# Designing a minibinder for the helical face of KhpA

A phenylalanine stands out on the helical face of the bacterial RNA-binding protein KhpA, amid leucines and isoleucines with a polar rim. A 92-residue minibinder is modelled against that face.

Target: MNIIITVQELLEFILQHIVKHPDSIDIQKEESEEGNVVTFTAKIHPEDIALVIGKGGKTVKSIRNLLNVIALQEKKRILLNVKEAEEKD

Starting binder: SEELRDNAAFLRRVLRGLKPVAEFGVEDPRERRRMRRKVLRLLDRVERIRTEEDYQRVALALLRYFQELMAIAPEAFENLEEIFERAREAEQ

Co-folded model of the target and the binder:
Amino acid sequence: MNIIITVQELLEFILQHIVKHPDSIDIQKEESEEGNVVTFTAKIHPEDIALVIGKGGKTVKSIRNLLNVIALQEKKRILLNVKEAEEKD
Amino acid sequence: SEELRDNAAFLRRVLRGLKPVAEFGVEDPRERRRMRRKVLRLLDRVERIRTEEDYQRVALALLRYFQELMAIAPEAFENLEEIFERAREAEQ
Repeated sequence: MNIIITVQELLEFILQHIVKHPDSIDIQKEESEEGNVVTFTAKIHPEDIALVIGKGGKTVKSIRNLLNVIALQEKKRILLNVKEAEEKD
Repeated sequence: SEELRDNAAFLRRVLRGLKPVAEFGVEDPRERRRMRRKVLRLLDRVERIRTEEDYQRVALALLRYFQELMAIAPEAFENLEEIFERAREAEQ
């Protein structure tokens, strides 16, 4: 079972649960050459950025922490970037 | 610590989002009842998190629950907006 696929699906669920504009969510995955670092870039509707970040960054920090506890099972590290979605999204 | 409390509260928030998927997304009544009991037990465990080890164990249990729920009700995860709307209506 590929844990990184599950992490991406969980991240998508988490964001869909938090945001007001779930149809604008776009998640891109990049893996390092060694395969031990996986970077997710989540493009979010501009109105939802503050909800995903949370006061003092607490929400995004908790998301990162949860994903990395999971990724540790396969000795991987998750980086999460949150960016504004482009208009086509 | 403050960070541990924030992380535990976030687990609660995620589990609260998964609960309506179990309640409205699982078609078989027997499986629905089973999955509802599981998420309620996980929510109870979150309230008893006191150490980083507690948090990690509950986080991994959340992952296993999420994986099982997706396997049982994959279509529910394609219709989350409807499920969350139904959950809001049921609370009124």

Nothing here is measured: all structures and binding effects are computed predictions. Each mutant is compared with the parent, the best design so far. Mutated residues are the binder's, and the residues they contact are the target's.

## Leu62→Ala, Phe66→Gln, Glu81→Asp

Leu62 grazes target Leu10, Phe66 covers Thr6, Glu9, Leu10 and Phe13, and Glu81 lies near Asp23. If I had to sum up the prediction, it'd be much worse. Ala62 loses contact, while Gln66 and Asp81 only brush the target. Losing the ring is my suspect, though it isn't isolated here.

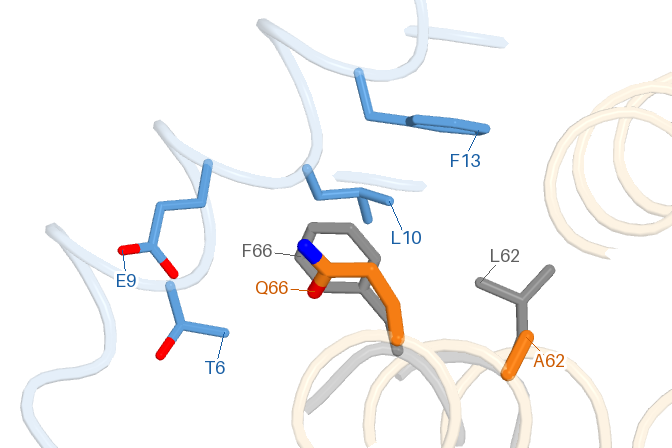
Phe66→Gln and Leu62→Ala by target Thr6, Glu9, Leu10 and Phe13, with old side chains gray, new ones orange and target residues blue. The close-ups each come from a single predicted structure, whose polar contacts are dashed; a bond that most other predictions lack is treated as absent in the text.

## Asp6→Asn, Phe66→Leu, Phe84→Tyr

Asp6 meets target Lys58, Phe66 covers the Leu10 patch, and Phe84 touches Phe13 and His17. Here is the call: predicted binding is sharply down. No reliable pose emerges, so contacts can't apportion blame.

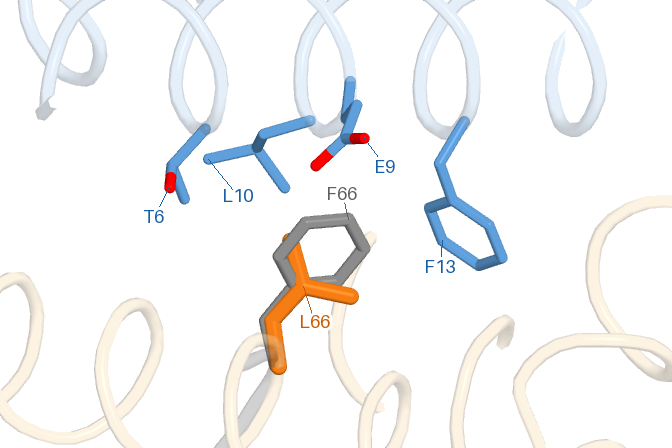
Phe66→Leu overlaid on the parent's pose, by target Thr6, Glu9, Leu10 and Phe13.

## Arg13→His, Val14→Leu, Leu63→Ile

Arg13 makes a backbone hydrogen bond with target His17 and touches Ile18; Val14 meets Ile14, and Leu63 meets Ile70. For this trio, predicted binding is higher. His13 adds a hydrogen bond to His17, Leu14 keeps Ile14, and Ile63 reaches Leu66, Val69 and Ile70. Either addition could help, and this becomes the parent.

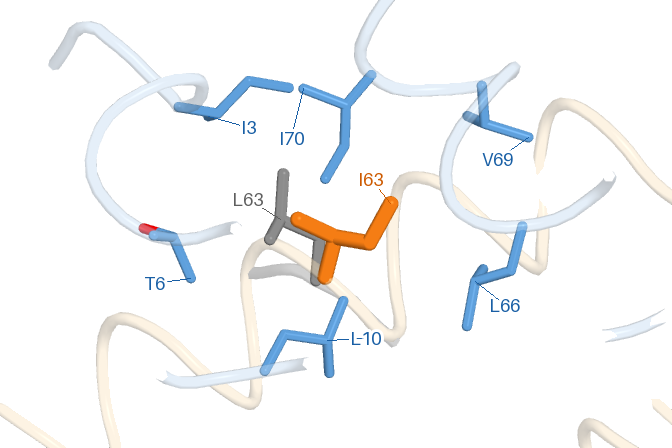
Leu63→Ile with target Leu66, Val69 and Ile70.

## Tyr55→Ser

Tyr55, in the third helix, rests against target Asn65 and hydrogen-bonds to it. The modelled interaction loses strength against the parent. Ser55 makes no lasting contact, probably because its hydroxyl can't reach without the ring.

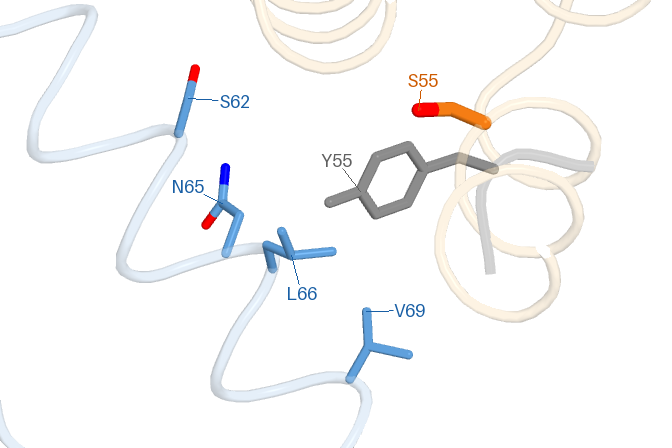
Tyr55→Ser near target Asn65, Leu66 and Val69.

## Phe66→Leu

Phe66 spans target Thr6, Glu9, Leu10 and Phe13. In a word, the prediction is worse. Leu66 touches only Ile5 and Phe13, suggesting that this patch needs a broad ring as well as hydrophobicity.

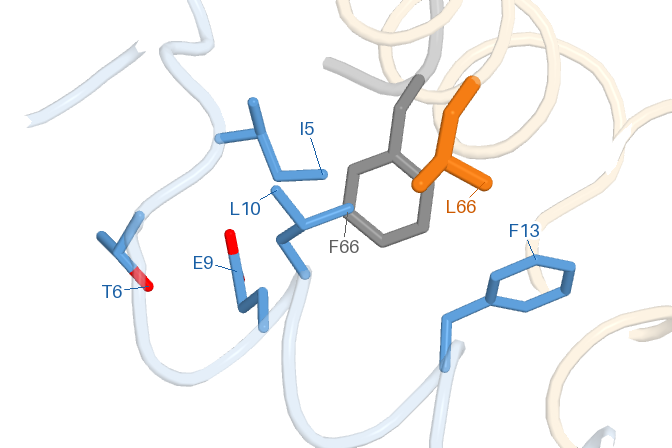
Phe66→Leu among target Ile5, Thr6, Glu9, Leu10 and Phe13.

## Asn7→His

Asn7, in the first helix, hydrogen-bonds to target Ser62 and leans on Asn65. The computed call is that binding falls steeply. The binder docks differently, with His7 bonded to Glu9. The imidazole may not fit where the compact amide does.

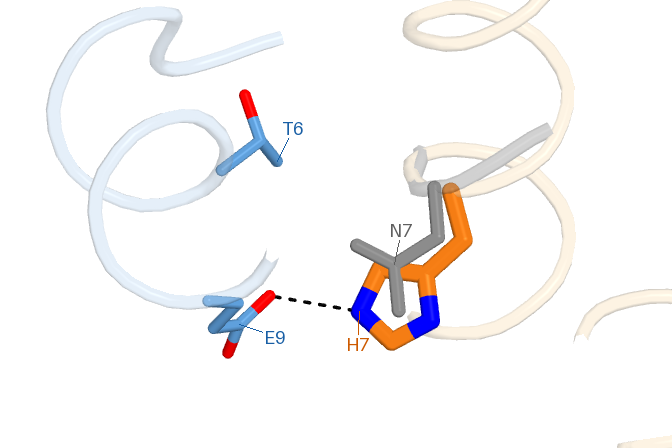
Asn7→His with the models superimposed, showing target Thr6 and Glu9.

## Phe77→Met

Phe77, in the fourth helix, sits against target Phe13. For Phe77→Met, predicted binding is steady. Methionine keeps the contact, so a long nonpolar chain apparently serves too. The parent stays.

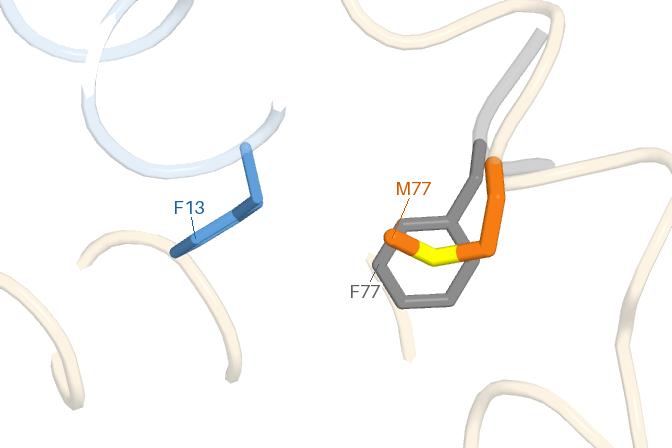
Phe77→Met beside target Phe13.

## Leu11→Tyr

Leu11 only skims target Leu66. The modelled interaction loses a great deal of strength, and no trustworthy pose remains. The slight original contact doesn't explain this; perhaps tyrosine lacks room.

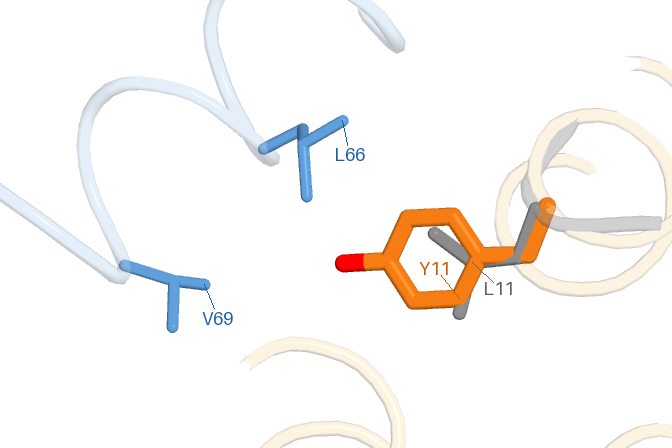
Leu11→Tyr near target Leu66 and Val69.

## Tyr55→Phe, Leu60→Ala, Ile63→Phe

Tyr55 bonds to target Asn65, Leu60 touches Gln73, and Ile63 meets Leu66, Val69 and Ile70. Summed up, the prediction is far worse. In a different pose, Phe55 and Ala60 lose contact and Phe63 just grazes Leu66. The missing hydroxyl and the reshaped third helix surface could both contribute.

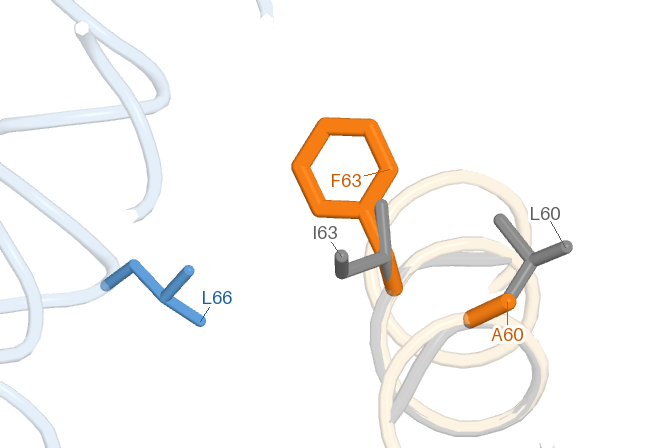
Ile63→Phe and Leu60→Ala with the models superimposed, showing target Leu66.

## Met70→Lys

Met70 lies against target Glu9. Here is the call: predicted binding is up. Lys70 keeps that contact and puts a positive charge near the carboxylate, the likely benefit. Binder Tyr55 also gains a hydrogen bond to the target's Leu66 backbone. This mutant is the new parent.

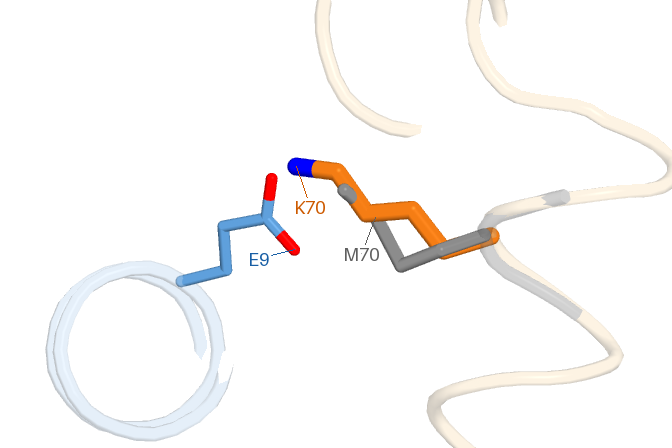
Met70→Lys beside target Glu9.

## Leu14→Val, Leu80→Ala, Glu81→Pro

Leu14 touches target Ile14, Leu80 meets Phe13 and Gln16, and Glu81 sits by Pro22 and the like-charged Asp23. For this set, predicted binding holds steady. Val14 keeps Ile14, Ala80 has only faint contacts, and Pro81 keeps Pro22 without the repulsion. Gains and losses may cancel, and the parent stays.

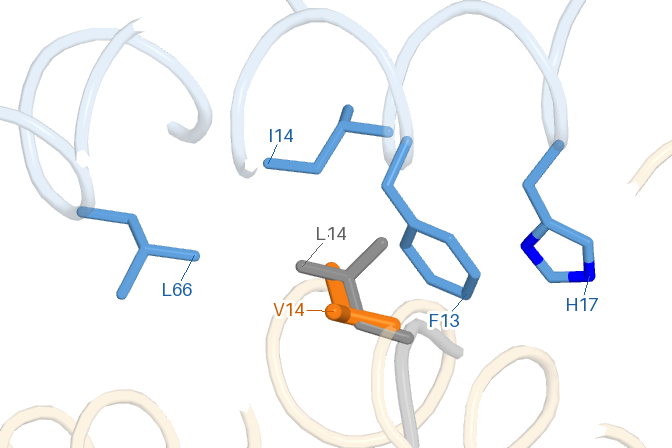
Leu14→Val near target Phe13, Ile14 and His17.

## Phe10→Trp, Glu52→Leu, Phe77→Leu

Phe10 contacts target Ser62 and Ile63, Glu52 brushes Asn65, and Phe77 meets Phe13. The modelled interaction is much weaker than the parent's. Trp10 adds Ile18 and Thr59, but Leu52 loses touch and Leu77 scarcely reaches Phe13. Crowding by the indole or thinner cover of Phe13 might be responsible.

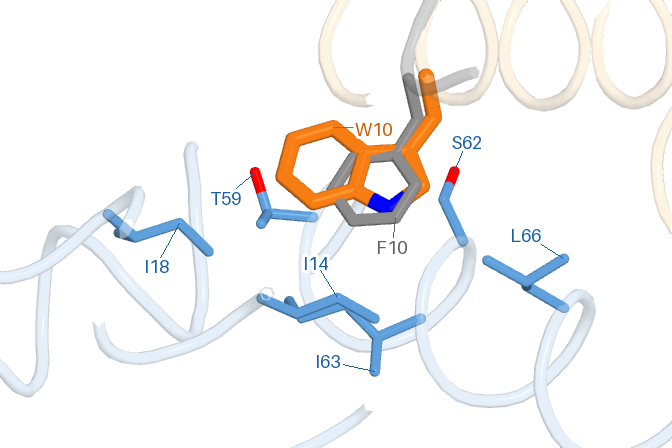
Phe10→Trp among target Ile18, Thr59, Ser62 and Ile63.

## His13→Arg, Tyr55→Thr, Phe66→Ile

His13 bonds to target His17, Tyr55 to Asn65 and the Leu66 backbone, and Phe66 covers Glu9, Leu10 and Phe13. My summary of the prediction is much worse. Arg13 retains its backbone bond, Thr55 loses contact, and Ile66 reaches only Ile5. That fits the earlier losses from replacing either ring alone.

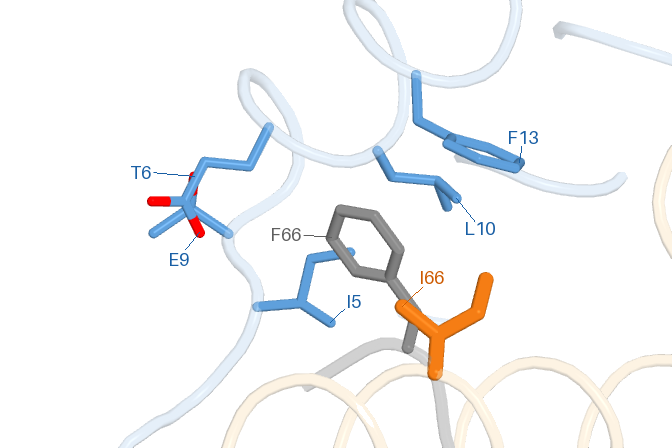
Phe66→Ile among target Ile5, Glu9, Leu10 and Phe13.

## His13→Arg, Leu14→Val, Ile63→Gly

His13 engages target His17, Leu14 meets Ile14, and Ile63 touches Leu66, Val69 and Ile70. The computed call is that binding goes up. Arg13 regains Ile18, Val14 keeps Ile14, and Gly63 makes almost no contact. Yet binder Phe10, Gln56 and Leu62 now reach target Leu66, Val69 and Leu10, respectively. Removing bulk may let the helices settle closer, although glycine isn't tested alone. All three mutations carry forward.

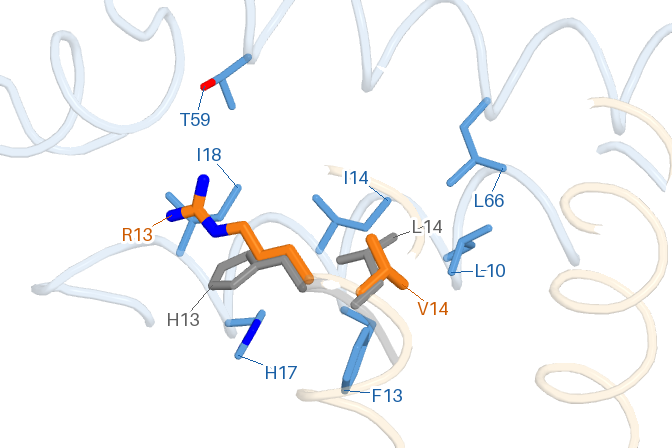
Leu14→Val and His13→Arg near target Ile14, His17 and Ile18.

## Val14→Asp

Val14 nestles against target Ile14. For Val14→Asp, predicted binding is far lower. The pose shifts, Asp14 makes no stable contact, and binder Arg13 loses target His17 and Ile18. Burying a carboxylate against hydrocarbon probably costs too much desolvation.

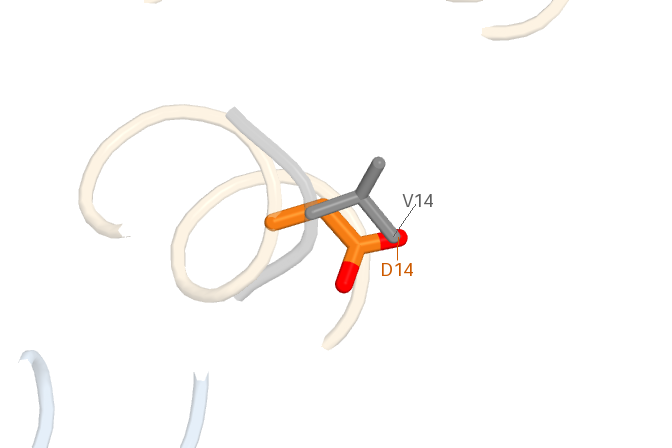
Val14→Asp with the models superimposed and no target residues drawn.

## Phe10→Leu, Leu18→Met, Gln67→Arg

Phe10 contacts target Ile14, Ile18, Ser62, Ile63 and Leu66; Leu18 meets Phe13, and Gln67 hydrogen-bonds to Thr6. The modelled interaction keeps about the parent's strength. Leu10 gives up Ile14 and Ile18, Met18 holds Phe13, and Arg67 touches Met1 and Thr6 without that bond. Preserving nonpolar character at 10 and 18 may suffice. The parent stays.

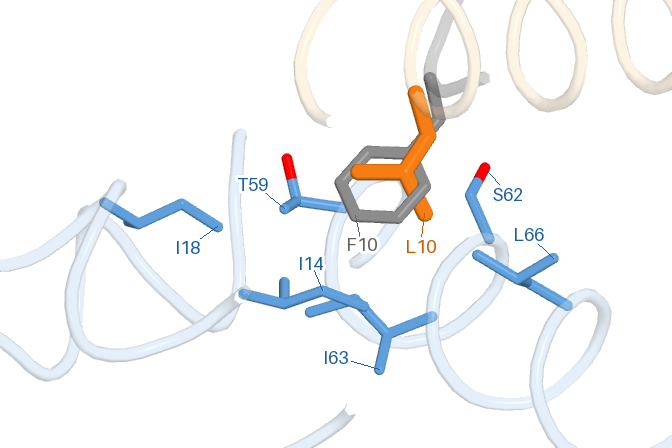
Phe10→Leu among target Ile14, Ile18, Ser62, Ile63 and Leu66.

## Phe10→Tyr, Leu11→His, Phe84→Tyr

Phe10 occupies the target's patch around Ile63, Leu11 touches Leu66, and Phe84 meets Phe13 and His17. The prediction, in short, is far worse. Tyr10 loses Ile18 and Leu66, His11 keeps Leu66, and Tyr84 hydrogen-bonds to His17 but leaves Phe13. Each adds polarity to a largely greasy surface, plausibly costing more than the new bond repays.

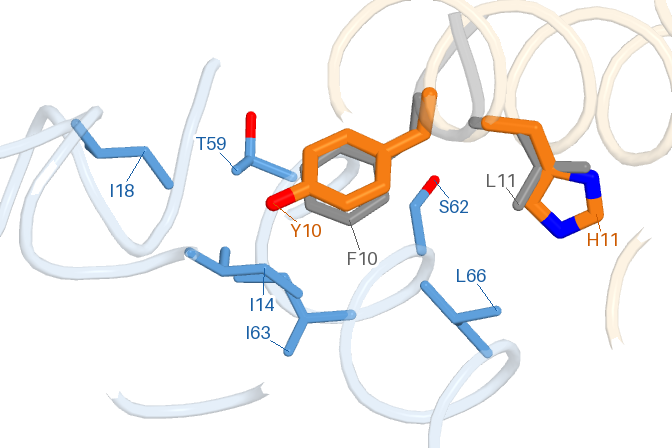
Phe10→Tyr and Leu11→His near target Ile14, Ile18, Ile63 and Leu66.

## Pro20→Ala, Gly63→Leu, Lys70→Met

Pro20 has no lasting target contact, Gly63 skims Thr6 and Ile70, and Lys70 now forms a salt bridge with Glu9. Here is the call: predicted binding is far down. The binder adopts another pose, with Leu63 on Phe13 and Ile14, Met70 on Ser62, and Ala20 still free. Restored bulk and lost charge may matter, but the proline change clouds the comparison.

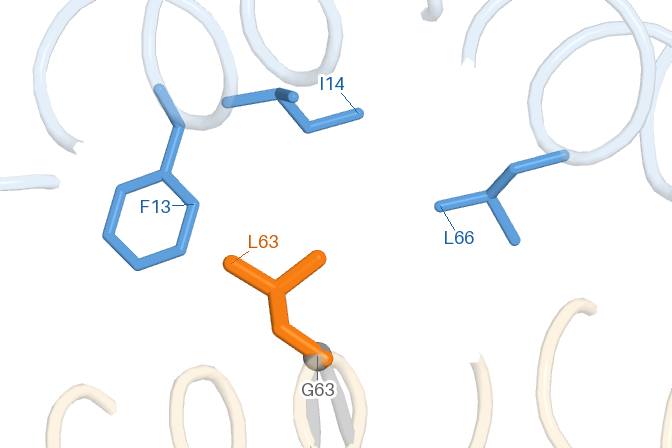
Gly63→Leu with the models superimposed, showing target Phe13, Ile14 and Leu66.

## Asp6→Arg, Asn7→Ser, Phe84→His

Asp6 brushes target Lys58 and Ser62, Asn7 bonds to Ser62, and Phe84 meets Phe13 and His17. For these mutations, predicted binding is lower. Arg6 brings positive charge beside Lys58, Ser7 loses the hydrogen bond, and His84 only grazes His17. Any of these could contribute.

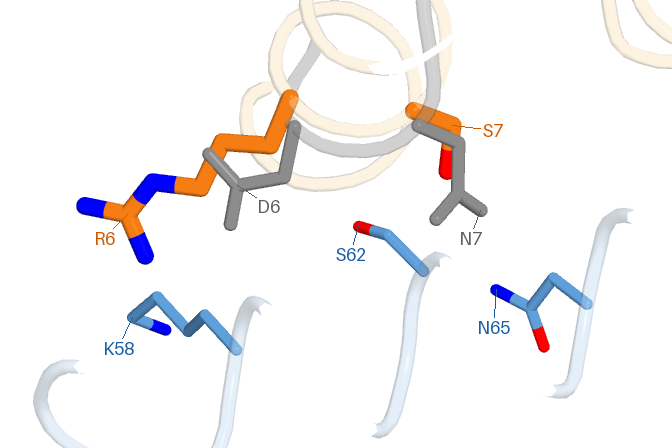
Asp6→Arg and Asn7→Ser near target Lys58, Ser62 and Asn65.

## What this target wants

The best design comes from His13→Arg, Leu14→Val and Ile63→Gly. It differs from the start only by Leu63→Gly and Met70→Lys, yet is predicted to bind far better, with a confidently modelled interface.

Final binder: SEELRDNAAFLRRVLRGLKPVAEFGVEDPRERRRMRRKVLRLLDRVERIRTEEDYQRVALALGRYFQELKAIAPEAFENLEEIFERAREAEQ

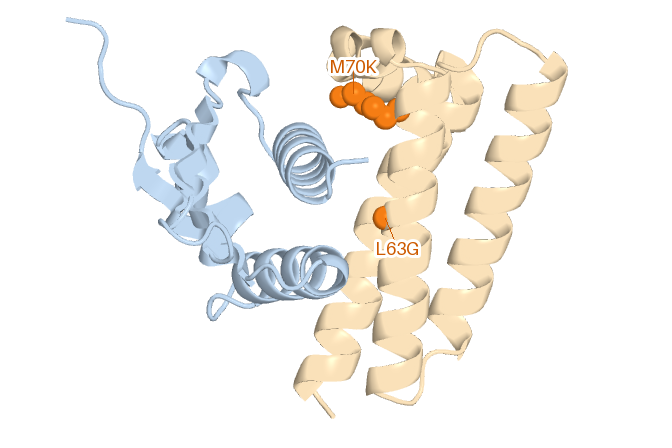
The final complex, target pale blue and binder pale orange, with side chains that differ from the start as orange spheres.

The predictions favor nonpolar cover for target Phe13, supplied by binder Leu18, Phe66, Phe77, Leu80 and Phe84. Phenylalanine does best at 66, while 77 accepts methionine. Binder Phe10, Leu11 and Val14 cover the patch formed by target Ile14, Ile18, Ile63 and Leu66; leucine appears tolerable at 10 and 14, though only tested alongside other mutations.

At the rim, the models favor binder Asn7 for target Ser62, Tyr55 for Asn65 and the Leu66 backbone, and Lys70 for Glu9. With less direct evidence, they favor glycine at binder position 63.

They argue against histidine at binder position 7, tyrosine at 11, negative charge at 14, and smaller side chains at 55 or 66. More tentatively, they disfavor polar rings against the hydrophobic patches and positive charge facing target Lys58.